User: What are the two sequences?

Model: The target is an Actinomycetes thiamine pyrophosphate enzyme TPP-binding domain-containing protein, possibly just one domain of it: MRYEDAFRALLDAHADAAVVATCGHISRDLFGFDDRGGNLYLVGSMGMAGPVALGVSIQLPSTTVIAIDGDGSAAMNLSGAASVAGSGNRILHVVLDNGQHGSTGGQRVSPSGDLAAVARGLGYRTVLDITTEDGLAGIAGIARFPAFARIRVAPRSGPIGPRVSLAPRELRDRFAAHLRSDGHEMRGEGR

The starting design is a 65-residue minibinder: QTLTFEAIFGIFLIGDESENTKAARKELEKISPELAEEAVEKFQDGDIEEAFKVLAKLQEAEENQ

Predicted structure:
């Protein structure tokens, strides 16, 4: 299945989610696919999507926060994953696994099936290992958080997405303003 | 419980006035009041890249004592 199939499934199932995308190709692909106020595209360091999503979830306990990693960036920060797993917070940590370490030009990486087993061992309340398009339906059915989803995707068949055209200040201001809007963080009462 | 600096960054992205933001700021102030103030200012200015650099300085300062 393609990157776009994964993005569609995530955004359709969790339309009001805050999304934190790892730097590089993942952020560019999401930006080109469906840019929204609730999307934050990280710059600089790999492995930050999970921990940043944790901080966002602390501020927005009733909002689903999706962290999107590639298989390389997830492998670089297992301690961050442990922090997410132990939080009890409403986080969906997604690894888009193409079987390659993206920064190395398509070289074989460590088996990412181990990441799902590791996620179970770390204490994620739901762990999905999605290898087919039919498996994507499980994303909408997640009842227990924090959740981890490994989604197997085909390597890109075309060019990576466009460069993110918004400045970091614009992205932050937009992200914060969108999530402060009605219904995201004021819910001590569910009326 | 114990927050990483990346998680503190995530807290600051959303709000300046929350109890969580105030608590996170106090944790940074235990390390360096000056760097904590600088970090908050960079976030208020929307200068996210500089805010990351200040948090890295705080992490280094904590490791040194």
């Amino acid at each position: 299945m393609r990157y776009e199939d994964a993005f569609r499934a995530l955004l359709d199932a969790h339309a009001d989610a805050a999304v934190v995308a790892t730097c590089g190709h993942i952020s560019r692909d999401l930006f080109g696919f469906d840019d929204r106020g609730g999307n934050l595209y990280l710059v600089g360091s790999m492995g930050m999507a999970g921990p940043v999503a944790l901080g966002v979830s602390i501020q927005l306990p009733s909002t689903t926060v999706i962290a999107i990693d590639g298989d390389g960036s997830a492998a670089m920060n297992l301690s961050g994953a442990a922090s997410v797993a132990g939080s009890g917070n409403r986080i969906l940590h997604v690894v888009l696994d193409n079987g390659q370490h993206g920064s190395t030009g398509g070289q074989r990486v460590s088996p990412s099936g181990d990441l799902a087993a590791v996620a179970r061992g770390l204490g994620y309340r739901t762990v999905l290992d999605i290898t087919t398009e039919d498996g994507l339906a499980g994303i909408a059915g997640i009842a227990r958080f924090p959740a981890f989803a490994r989604i197997r995707v085909a390597p890109r068949s075309g060019p990576i997405g466009p460069r993110v055209s918004l400045a970091p200040r614009e992205l932050r201001d937009r992200f914060a303003a969108h999530l402060r809007s009605d219904g995201h963080e004021m819910r001590g009462e569910g009326r | 419980q114990t927050l990483t600096f990346e998680a503190i960054f995530g807290i600051f992205l959303i709000g300046d006035e929350s109890e969580n933001t105030k608590a996170a700021r106090k944790e940074l102030e235990k390390i360096s009041p000056e760097l904590a103030e600088e970090a908050v200012e960079k976030f208020q200015d929307g200068d996210i890249e500089e805010a990351f650099k200040v948090l890295a300085k705080l992490q280094e300062a904590e490791e040194n004592q």

User: Where does it sit?

Model: Its first helix lies along the target's helical stretch from Met48 to Gln59, while its third and fourth helices meet target Pro168, Arg169 and Arg172. All structures and outcomes here are model predictions, not experimental results.

User: Binder Gln44, in the third helix, only grazes target Arg172. Is the Gln44 to Arg mutant a weaker or stronger partner?

Model: Stronger, the model suggests, so it becomes the current lead. Arg44 also just brushes Arg172, and the contacts leave the gain unexplained.

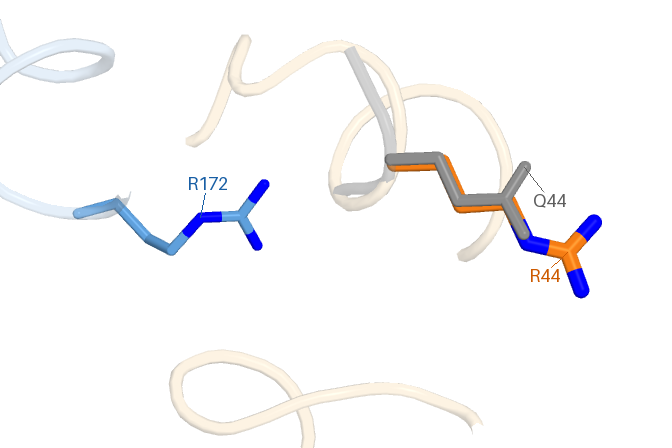
Gln44 to Arg beside target Arg172, with the old side chain gray, the new one orange and target residues blue. Dashes in these pictures mark polar contacts in a single prediction; the text goes by what most predictions agree on, which may be fewer bonds.

User: Binder Ile14, in the first helix, packs against target Val56, Gln59, Leu60, Phe175 and Met186, and its backbone hydrogen-bonds to Arg180. Does Ile14 to Val make the binder stickier?

Model: No, it is predicted to be less sticky, so Ile14 stays. Valine loses Phe175, Met186 and the Arg180 bond. One carbon shorter, it probably cannot span this largely hydrophobic patch.

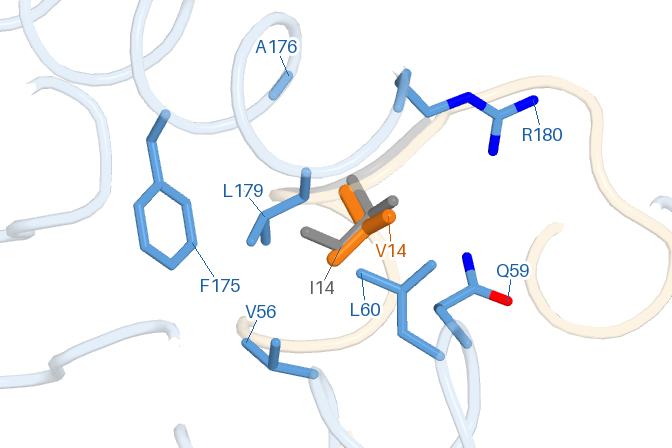
Ile14 to Val among target Val56, Gln59, Leu60, Phe175 and Arg180.

User: The backbone of binder Asp45, in the third helix, hydrogen-bonds to target Arg169. How would Asp45 to Glu fare against the current lead?

Model: Likely worse, so Asp45 remains. Glutamate keeps both the charge and the backbone bond, leaving no clear cause in the contacts.

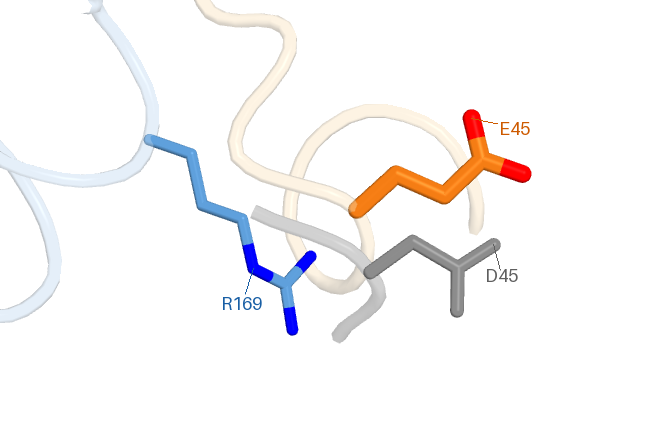
Asp45 to Glu beside target Arg169.

User: Binder Gly46, in a loop, lightly touches target Pro168, Arg169 and Arg172. Does Gly46 to Met give a weaker or stronger partner?

Model: Weaker, by prediction, and it is dropped. Methionine packs against Pro168 and Arg172, and binder Asp45 gains a salt bridge to Arg169. But binder Ile48 loses its packing and Phe43 its backbone bond to Arg172, so the added side chain may displace its neighbors.

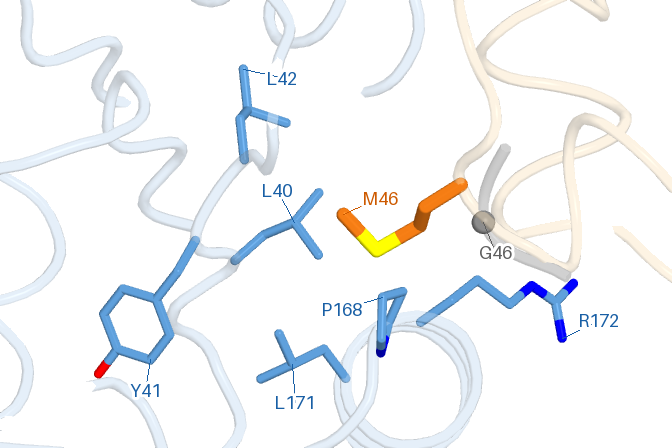
Gly46 to Met near target Pro168 and Arg172, with the old binder laid onto the new pose.

User: Binder Glu19, in the second helix, has only a glancing contact with target Gly188. Is the binder stickier with Glu19 to Tyr?

Model: No, far less sticky in the model, so Glu19 is kept. Tyrosine merely skims Gly188 and Arg191. Losing a negative charge near target arginines might matter, but the contacts do not account for so large a drop.

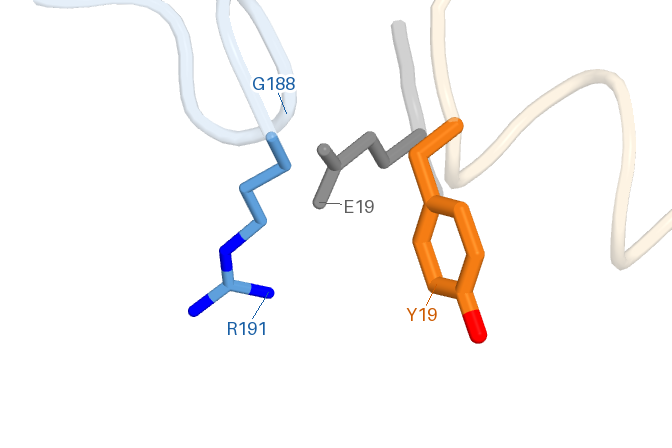
Glu19 to Tyr near target Gly188 and Arg191.

User: Binder Ile11, in the first helix, rests on target Gly55, Ile58 and Gln59, with a backbone bond to Gln59. Where would Ile11 to Met stand?

Model: Likely on par with the current lead, which keeps Ile11. Methionine preserves those contacts, suggesting that either hydrophobic side chain fits. Elsewhere, binder Gly46 gains a hydrogen bond while Asn20 and Thr21 each lose one.

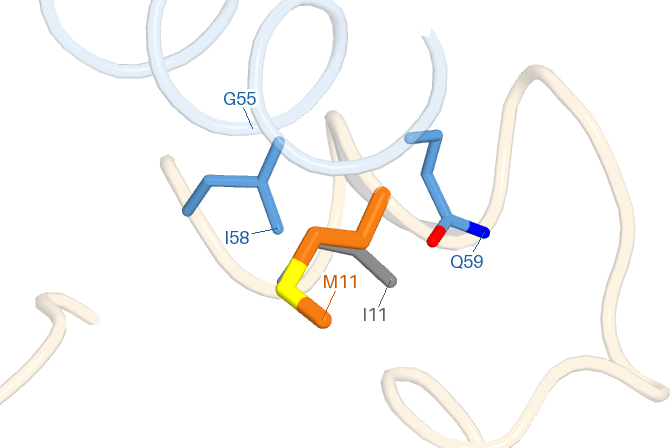
Ile11 to Met against target Gly55, Ile58 and Gln59.

User: Binder Ile48, in the fourth helix, packs against target Pro168 and Arg172. Is Ile48 to Thr weaker or stronger?

Model: Stronger, the prediction says, and it joins Arg44 in the current lead. Threonine keeps Arg172 and gives up Pro168, while binder Gly46 gains a backbone-to-backbone hydrogen bond with target Arg169. A smaller, more polar residue may let the loop settle against this charged surface.

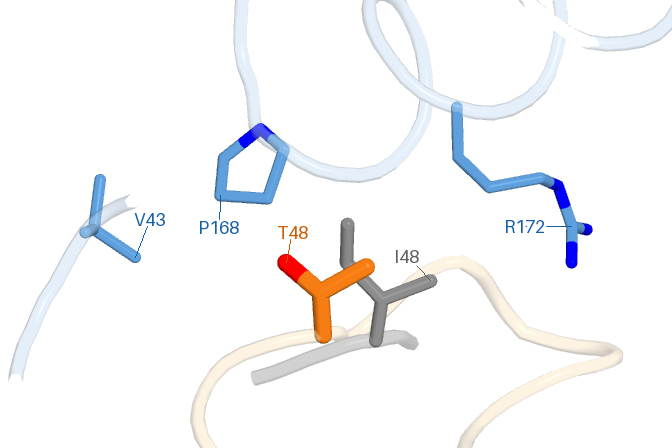
Ile48 to Thr near target Pro168 and Arg172.

User: Binder Asn20, in the second helix, packs against target Ile58 and hydrogen-bonds to its backbone. Does Asn20 to Trp add stickiness?

Model: No, predicted binding is far weaker, and Asn20 stays. Tryptophan touches Ile58, Gln59 and Arg187 but loses that bond. Binder Thr21, Phe43 and Asp45 also lose hydrogen bonds, while Phe12, Leu13 and Asp16 pick up target Arg172. The large ring may shift the whole binder.

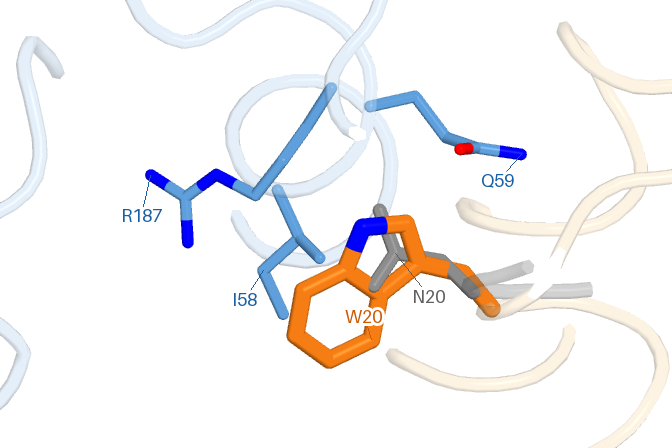
Asn20 to Trp near target Ile58, Gln59 and Arg187.

User: With that same asparagine against target Ile58, how would Asn20 to Lys compare?

Model: Likely far worse than the current lead, so it is set aside. Lysine retains both the packing and the bond to Ile58, so that bond alone is not enough. Binder Leu13 gains a bond to target Arg172, but Phe43, Asp45 and Thr48 lose their contacts. A long, positive side chain near target Arg187 may disturb the fit.

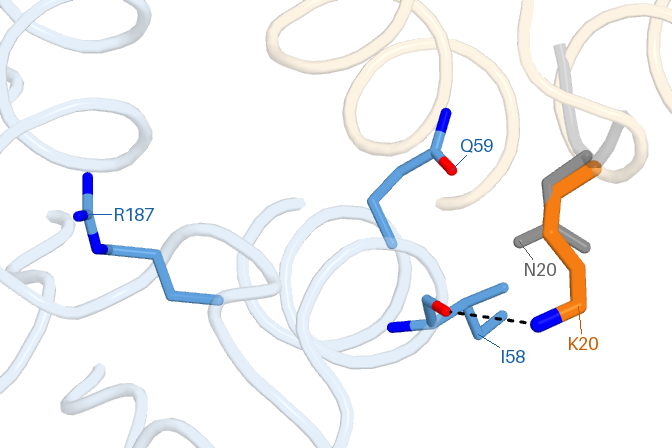
Asn20 to Lys near target Ile58, Gln59 and Arg187.

User: Binder Gly46 now pairs its backbone with that of target Arg169. Is Gly46 to Tyr a weaker or stronger partner?

Model: Weaker, as modelled, so glycine stays. Tyrosine packs against target Leu40, Pro168, Leu171 and Arg172, and binder Leu13 and Asp16 engage Arg172. Yet the backbone bonds from positions 43, 45 and 46 disappear. As with methionine, bulk seems to disrupt the loop's close approach.

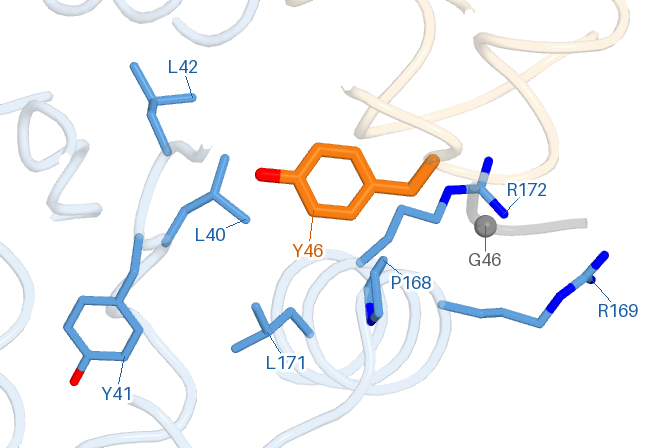
Gly46 to Tyr among target Leu40, Pro168, Arg169, Leu171 and Arg172.

User: Binder Glu6, in the first helix, lies against target Pro51. Would Glu6 to Trp be stickier?

Model: No, it is expected to be less sticky, and Glu6 remains. Tryptophan reaches target Met48 as well as Pro51, so the contacts offer no obvious reason for the loss.

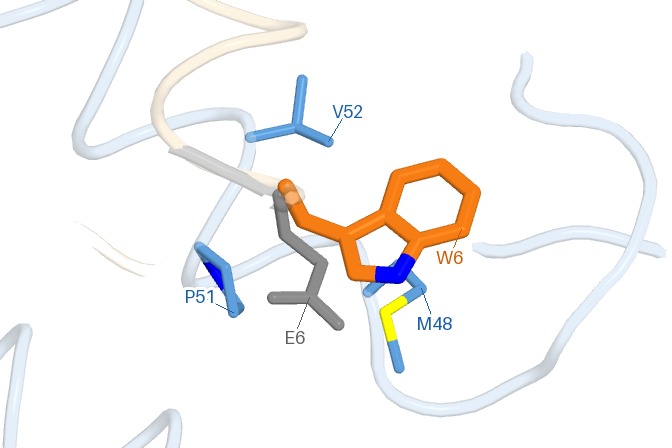
Glu6 to Trp near target Met48 and Pro51.

User: Binder Phe52, in the fourth helix, packs against target Met48. Were it to carry Phe52 to Leu, how would the binder fare?

Model: Likely better, so the current lead now has Arg44, Thr48 and Leu52. Leucine still packs against Met48. A smaller hydrophobic side chain may fit more comfortably, though the contacts alone do not show why.

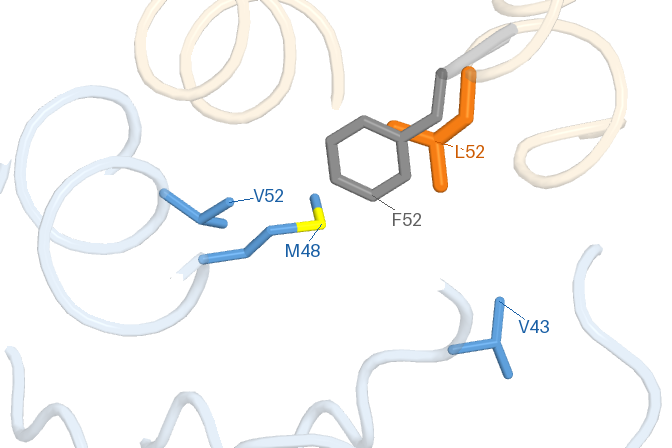
Phe52 to Leu near target Val43, Met48 and Val52.

User: Binder Asn20 now hydrogen-bonds to the target backbone at Ile58 and Arg187, still packing against Ile58. Is Asn20 to Glu weaker or stronger?

Model: Predicted weaker, so Asn20 is retained. Glutamate packs against both residues but bonds to neither, although binder Gly15 gains a backbone bond to target Gln59. Unlike asparagine, it cannot donate a side-chain hydrogen bond. Taken with tryptophan and lysine, this suggests the spot suits a short, neutral donor.

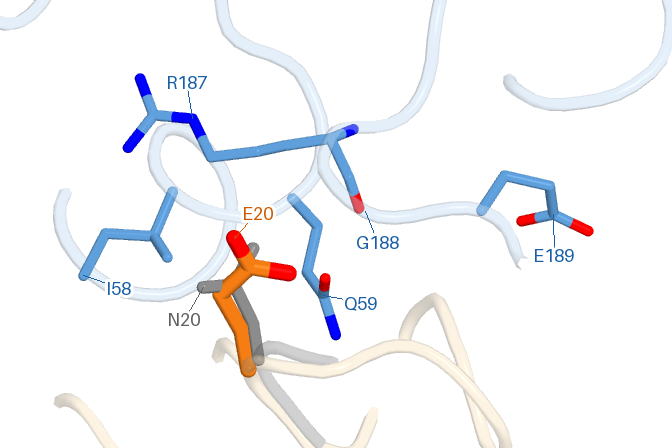
Asn20 to Glu near target Ile58, Gln59 and Arg187.

User: Binder Thr48 rests against target Arg172. With Leu52 present, does Thr48 to Ile make the binder stickier?

Model: No, far less sticky by prediction, so Thr48 stays. Isoleucine regains target Pro168, while binder Ala7 and Phe9 add packing on target Leu54 and Met48. Those extra contacts do not explain the drop, but both comparisons favor the smaller, polar threonine.

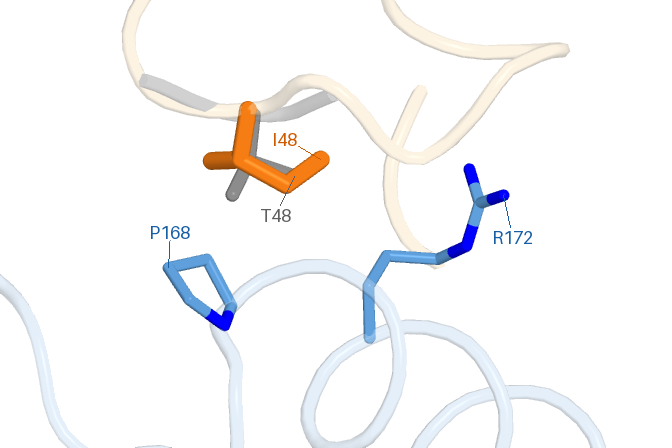
Thr48 to Ile near target Pro168 and Arg172.

User: Binder Glu49, in the fourth helix, packs against target Val43. How would Glu49 to Arg do?

Model: Likely level with the current lead, which keeps Glu49. Arginine still touches Val43, and binder Leu52 now does too. The contact probably relies on the side chain's carbon stem more than its charge.

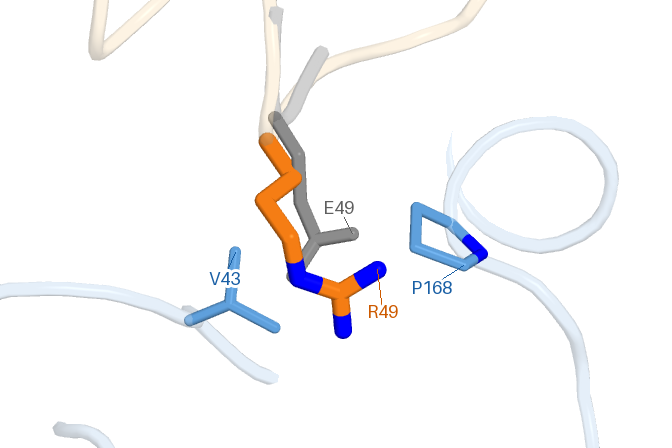
Glu49 to Arg near target Val43 and Pro168.

User: Which design comes out best overall?

Model: The one combining Gln44 to Arg, Ile48 to Thr and Phe52 to Leu. It is predicted to bind far better than the start, with a confidently modelled interface.

Its sequence is: QTLTFEAIFGIFLIGDESENTKAARKELEKISPELAEEAVEKFRDGDTEEALKVLAKLQEAEENQ

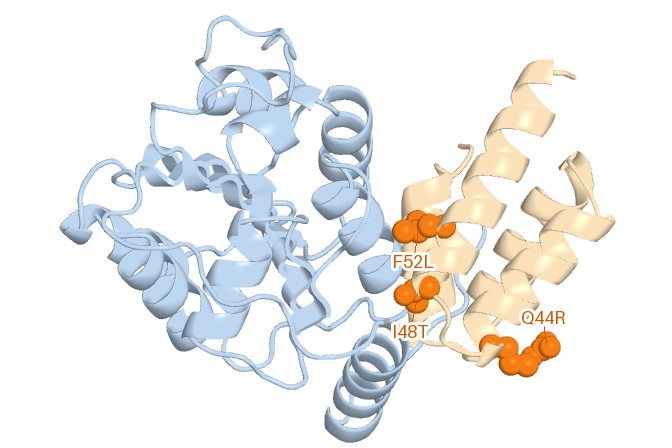
The final complex, with the target pale blue, the binder pale orange and side chains that differ from the start as orange spheres.

User: What does this target want from a binder?

Model: The predictions favor hydrophobic packing along the first helix: binder Phe9 on target Val52, Leu13 on Leu40, isoleucine or methionine at 11 against Gly55 and Ile58, and isoleucine over valine at 14. Next comes a polar cluster, with binder Ser18 and Thr21 bonding to target Gln59, and a short, neutral Asn20 bonding to the target backbone.

At target Arg169 and Arg172, they favor close backbone contact from binder Phe43, Asp45 and Gly46, with arginine at 44 and a small, polar threonine at 48. Leucine is preferred to phenylalanine at 52, against target Met48, while 49 accepts either charge.

They disfavor bulk at binder position 46, large or charged side chains at 20, lengthening Asp45, and the aromatic replacements tried for Glu6 and Glu19. Touching more of this target often fails to improve predicted binding, especially when backbone hydrogen bonds are lost in exchange.